Substitutions in an antibody Fv against phage tail assembly chaperone G

Our target is phage tail assembly chaperone G from Bacillaceae, or possibly one domain of it: MNNMKVTLEINKKEKQFIAPSIKARAFRRALELNAKLDFENLTVDDLDTLTGFVCEVYGNQFTVDDLYDGLPAAEFLPTLTDTMTAIVSGVGGAEGNEGNDQGK

Our starting binder is an antibody Fv: VH: QITLKESGPTLVKPTQTLTLTCTVSGFSLTEYGVHWIRQPPGKALEWLGVILRTGKTYYNAAFMSRLTITKDNSKNQVVLTMNNMDPVDTATYYCARTDLDIQAFAYWGQGTLVTVSS VL: DIQMTQSPSSLSASVGDRVTITCKASQDINNSLAWYQQKPGKAPKLLIYDASSRYTGVPDRFSGSGYGTDFTFTISSLQPEDIATYFCQQYYDLNRTFGQGTKLEIK

The site centres on the target's stretch from Thr7 to Gln16, two strands and their connecting loop, with Pro72 and Glu75 alongside. Binder residues carry H: or L: for heavy or light chain, and target residues have no prefix. Numbering is sequential along each chain. Nothing here has been made or tested, so structures and outcomes alike are computed. We compare each design with the best so far, the reference.

Design 1. We begin with H:p.Arg53Leu in CDR-H2. The arginine lies against Thr7 and Glu14, hydrogen-bonds to both, and forms a salt bridge with Glu75. The modelled interaction gets much weaker. No reliable pose emerges, plausibly because leucine offers neither the charge nor the polar reach of arginine.

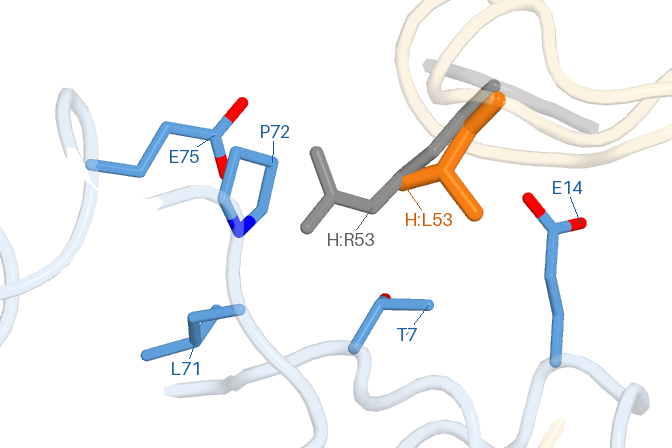
H:p.Arg53Leu is overlaid on the reference pose, with the old side chain gray, the new one orange, and target residues including Thr7, Glu14 and Glu75 blue. Dashes in these pictures mark polar contacts in a single prediction; a bond that most other predictions lack is treated as absent in the text.

Design 2. H:p.Glu31His replaces a CDR-H1 glutamate that grazes Thr7. Predicted binding is essentially unchanged, so the reference stays. Histidine merely brushes Lys104, suggesting a peripheral position.

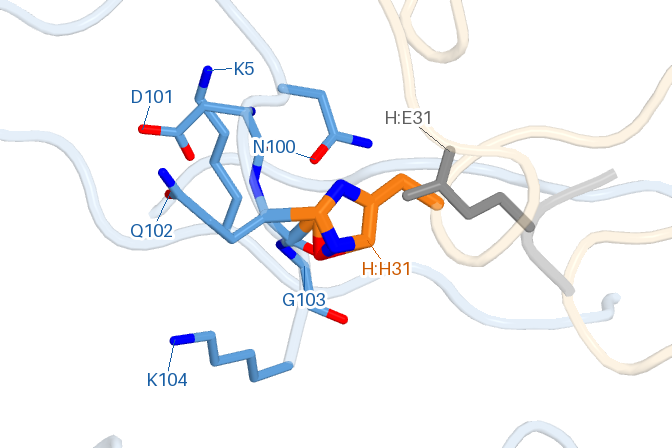
H:p.Glu31His appears with Lys5 and the target's Asn100 to Lys104.

Design 3. Next comes H:p.Tyr32Ser + H:p.Gly33Lys, also in CDR-H1. The tyrosine skims Glu14 and Gln16, while the glycine backbone hydrogen-bonds to Glu14. This design is expected to be a far weaker binder, and it cannot be placed with confidence. Lysine may crowd the backbone's close approach, though we cannot separate the two substitutions.

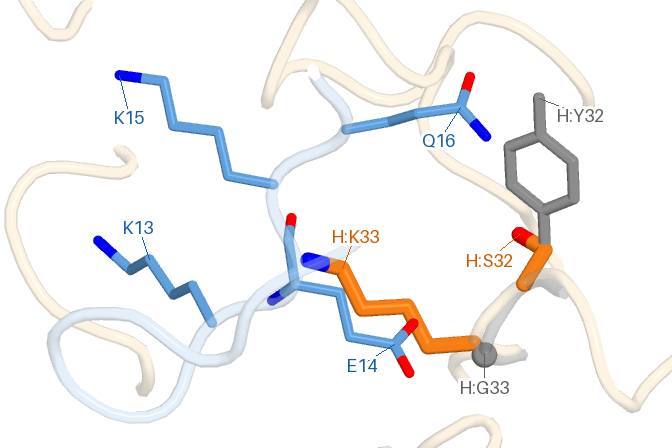
H:p.Tyr32Ser + H:p.Gly33Lys is laid onto the reference pose beside Lys13 to Gln16.

Design 4. H:p.Glu31Lys + L:p.Ser32Glu changes the glutamate near Thr7 and a CDR-L1 serine with no lasting target contact. The modelled interaction gets stronger, and both substitutions enter the reference. L:Glu32 forms a salt bridge with Lys13, while H:Lys31 finds no steady partner. The new charge pair is the likely explanation, but neither substitution is tried alone.

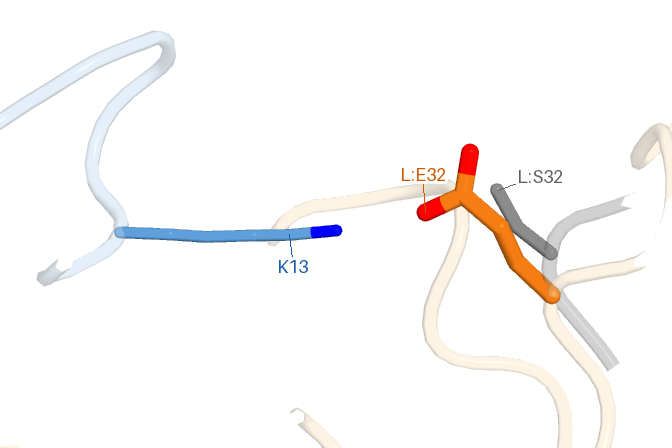
L:p.Ser32Glu is shown with Lys13.

Design 5. In CDR-L3, L:p.Arg96Gln replaces an arginine that only just reaches Lys13. The modelled interaction holds about level, and we keep arginine. Glutamine makes similarly faint contact. Lys13 gains a hydrogen bond to the L:Asp93 backbone but loses one to the L:Tyr92 backbone, along with its salt bridge to L:Glu32. These contacts do not readily explain the even result.

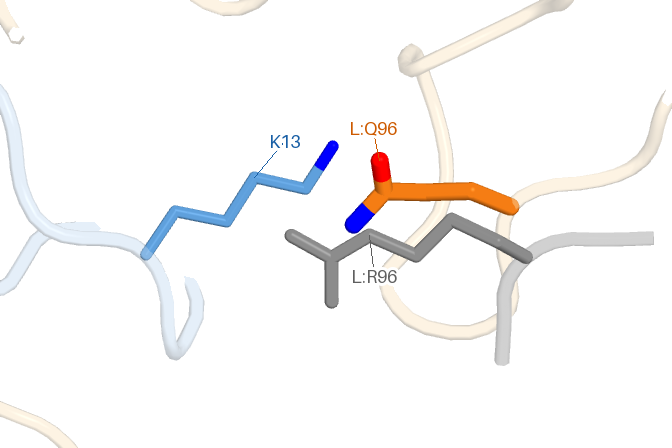
L:p.Arg96Gln is drawn beside Lys13.

Design 6. We turn to CDR-H3 with H:p.Gln103Phe, where the glutamine hydrogen-bonds to the backbone of Glu14. We expect a much weaker binder. There is no dependable pose; phenylalanine cannot supply that bond, and its ring may be too bulky.

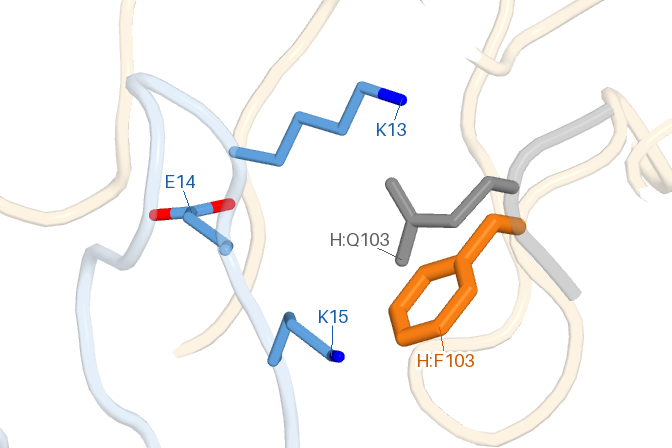
H:p.Gln103Phe appears with Lys13, Glu14 and Lys15.

Design 7. H:p.Tyr58His alters a CDR-H2 tyrosine that hydrogen-bonds to Glu9 and rests against both Glu9 and Lys12. The modelled interaction gets weaker. Histidine retains the bond and the Lys12 contact, but the packing against Glu9 passes to H:Lys56. The smaller ring probably covers this patch less well.

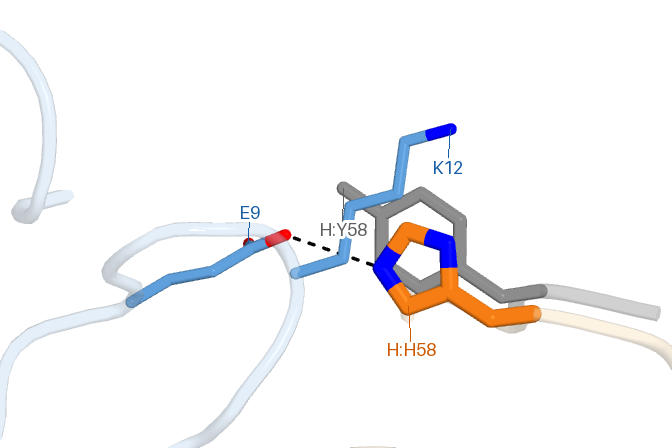
H:p.Tyr58His is shown with Glu9 and Lys12.

Design 8. L:p.Leu94Ala shortens a CDR-L3 side chain that leans on Lys12. The result is expected to be a stronger binder and becomes the reference. Alanine still meets Lys12, and L:Arg96 now sits against Lys13. Perhaps less bulk lets the loop settle more comfortably.

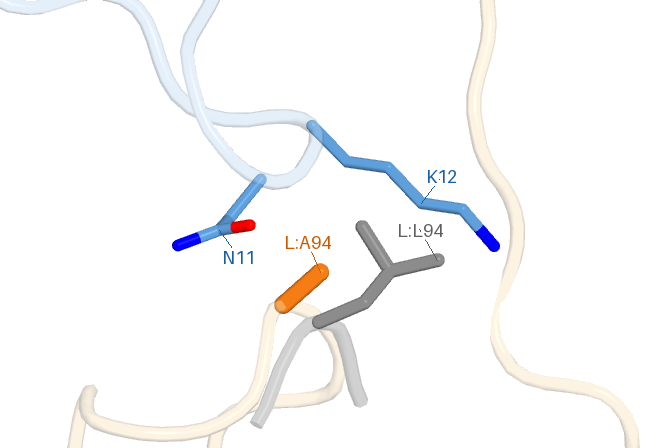
L:p.Leu94Ala is drawn with Asn11 and Lys12.

Design 9. With H:p.Tyr58Lys, a flexible, positive side chain replaces the ring that contacts Glu9 and Lys12. The modelled interaction gets far weaker, with no trustworthy pose. Lysine could in principle pair with Glu9, but it lacks the ring's flat surface and may repel Lys12.

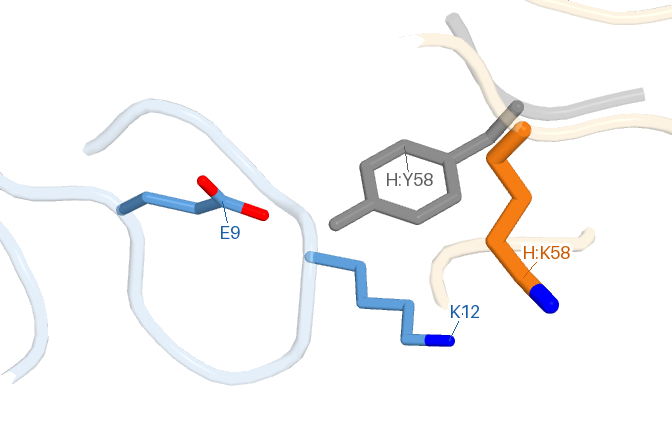
H:p.Tyr58Lys appears beside Glu9 and Lys12.

Design 10. H:p.Asp101Ile exchanges a CDR-H3 aspartate in marginal contact with Gln16. Here the modelled interaction gets stronger, and we carry isoleucine into the reference. It nestles against Gln16 and Ile18, suggesting that this part of the strand suits a branched, nonpolar side chain better than a carboxylate.

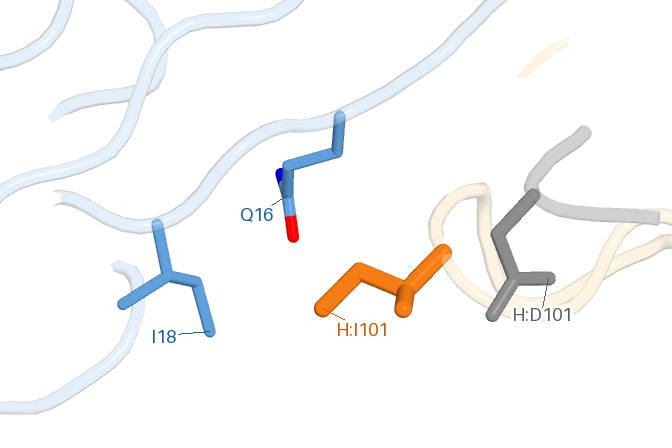
H:p.Asp101Ile is shown with Gln16 and Ile18.

Design 11. Consider H:p.Gln103His. In the current reference, the glutamine both bonds to the Glu14 backbone and lies along Lys15. This design is expected to be a weaker binder. Histidine preserves the Lys15 contact but loses the hydrogen bond, presumably because its ring cannot position a donor as the flexible amide does.

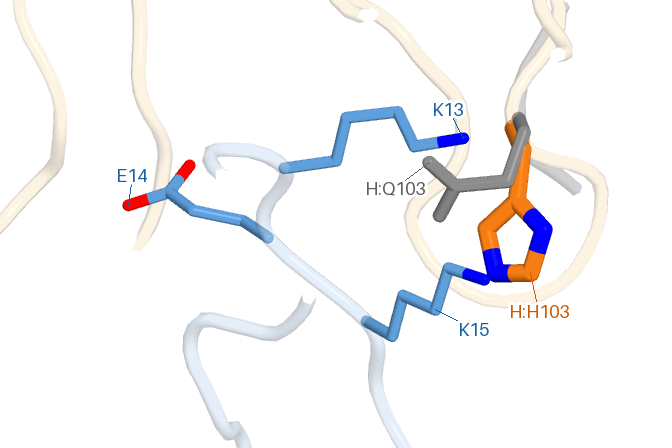
H:p.Gln103His is drawn with Lys13, Glu14 and Lys15.

Design 12. H:p.Tyr58Leu removes the hydroxyl that bonds to Glu9 and the ring that spans Glu9 and Lys12. The modelled interaction gets much weaker. Leucine holds on to Lys12 alone. Since histidine keeps the Glu9 bond and costs less, that bond probably matters.

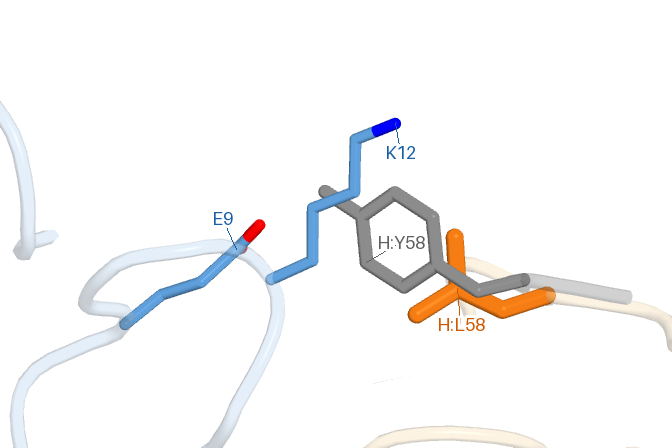
H:p.Tyr58Leu appears with Glu9 and Lys12.

Design 13. H:p.Tyr32Asn + H:p.Gln103Lys replaces a tyrosine now brushing Glu14 and Glu98, and the glutamine engaging Glu14 and Lys15. A far weaker binder is expected, and its placement is uncertain. Losing the glutamine's backbone bond would fit the other results, although the tyrosine substitution may contribute.

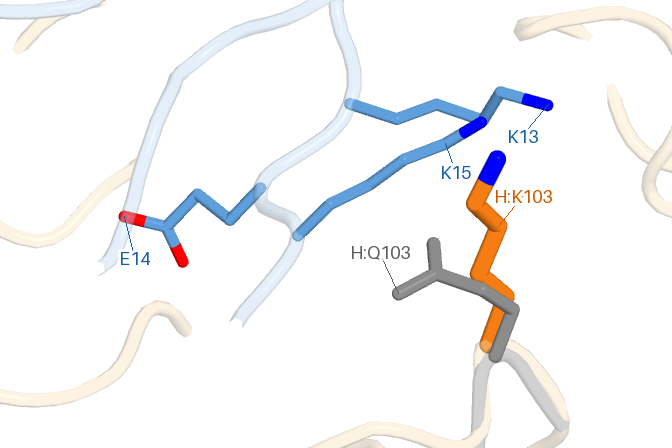
H:p.Gln103Lys is overlaid on the reference pose near Lys13, Glu14 and Lys15.

Design 14. H:p.Lys56His + H:p.Gln103Tyr changes a CDR-H2 lysine lightly touching Glu9, together with the glutamine at Glu14 and Lys15. The modelled interaction gets far weaker. H:His56 gains a hydrogen bond to Glu9, while H:Tyr103 meets Lys15 but misses the Glu14 backbone. Given the phenylalanine result, we suspect the large ring, though this pair does not isolate it.

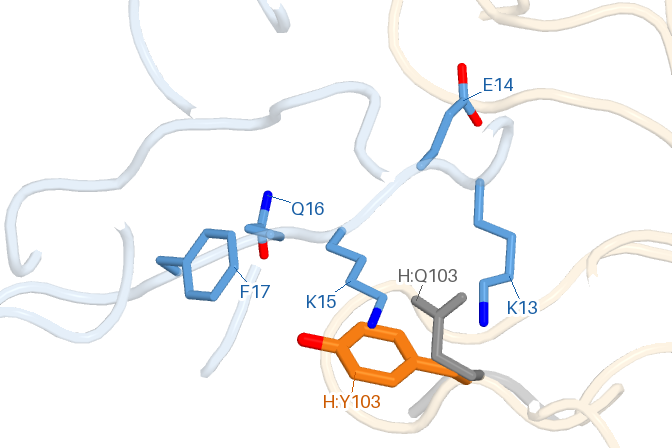
H:p.Gln103Tyr is shown with Lys13 to Phe17.

Design 15. H:p.Gln103Asp puts a short acid in place of the amide that contacts Glu14 and Lys15. We expect a weaker binder. Aspartate trades both contacts for a salt bridge with Lys13, which apparently does not repay the loss.

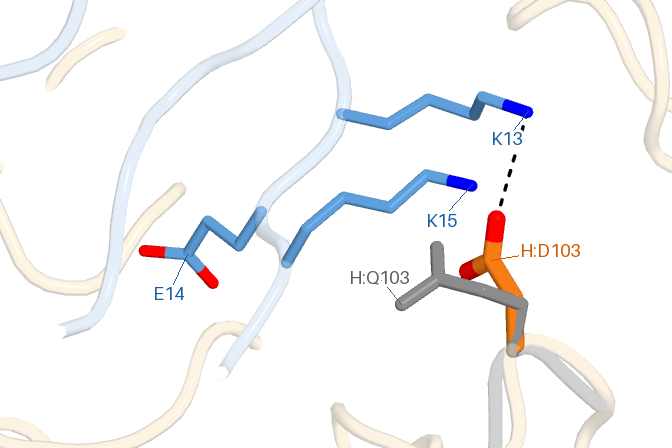
H:p.Gln103Asp is drawn beside Lys13, Glu14 and Lys15.

Design 16. H:p.Asp99Lys reverses the charge of a CDR-H3 residue that skims Gln16. The modelled interaction gets weaker. Lysine only grazes Gln16 and the target's Asp101, while L:Ala94 loses contact with Lys12. A shift in how the loops sit is possible, but the contacts leave the cause unclear.

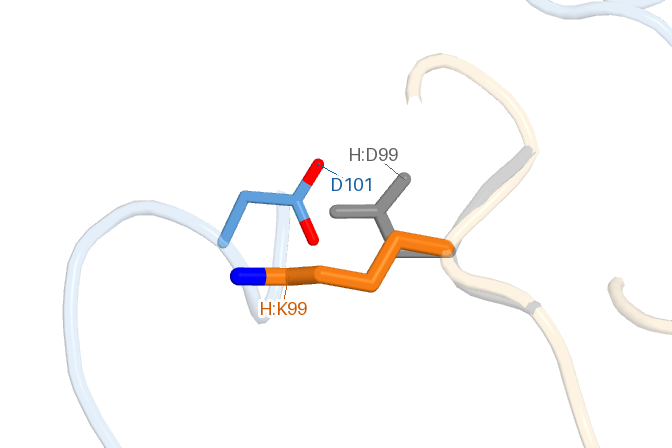
H:p.Asp99Lys appears with the target's Asp101.

The best overall is therefore design 10, which carries H:p.Glu31Lys + H:p.Asp101Ile + L:p.Ser32Glu + L:p.Leu94Ala. It is expected to be a much stronger binder than the start, and its interface is predicted with confidence.

Here is its sequence: VH: QITLKESGPTLVKPTQTLTLTCTVSGFSLTKYGVHWIRQPPGKALEWLGVILRTGKTYYNAAFMSRLTITKDNSKNQVVLTMNNMDPVDTATYYCARTDLIIQAFAYWGQGTLVTVSS VL: DIQMTQSPSSLSASVGDRVTITCKASQDINNELAWYQQKPGKAPKLLIYDASSRYTGVPDRFSGSGYGTDFTFTISSLQPEDIATYFCQQYYDANRTFGQGTKLEIK

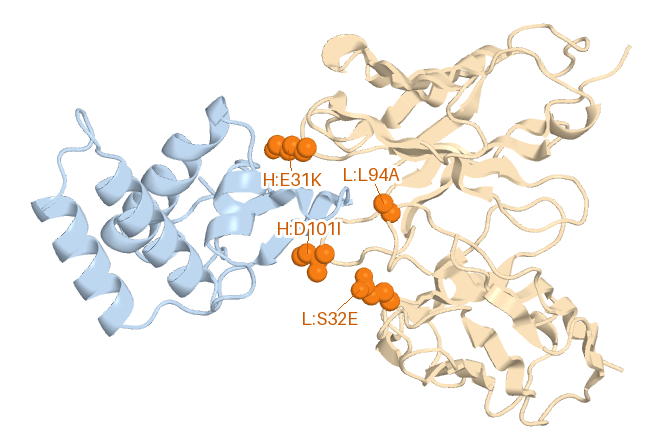
The whole final complex shows the target in pale blue, the binder in pale orange, and side chains that differ from the start as orange spheres.

So what does this target want? At the centre, the predictions favor well-placed hydrogen bonds around Glu14, from the H:Gly33 backbone and the H:Gln103 amide. In CDR-H2, they favor a long, positive H:Arg53 reaching Thr7 and Glu75, and H:Tyr58, whose ring and hydroxyl together serve Glu9 and Lys12.

Around that core, they favor nonpolar H:Ile101 against Gln16 and Ile18, small L:Ala94 beside Lys12, and probably acidic L:Glu32 facing Lys13, though it comes paired with H:Lys31.

They disfavor replacing H:Gln103, especially with a large aromatic ring, taking the ring from H:Tyr58, and swapping H:Arg53 for leucine. They also argue against lysine in place of H:Asp99 and, less certainly, bulk at H:Gly33.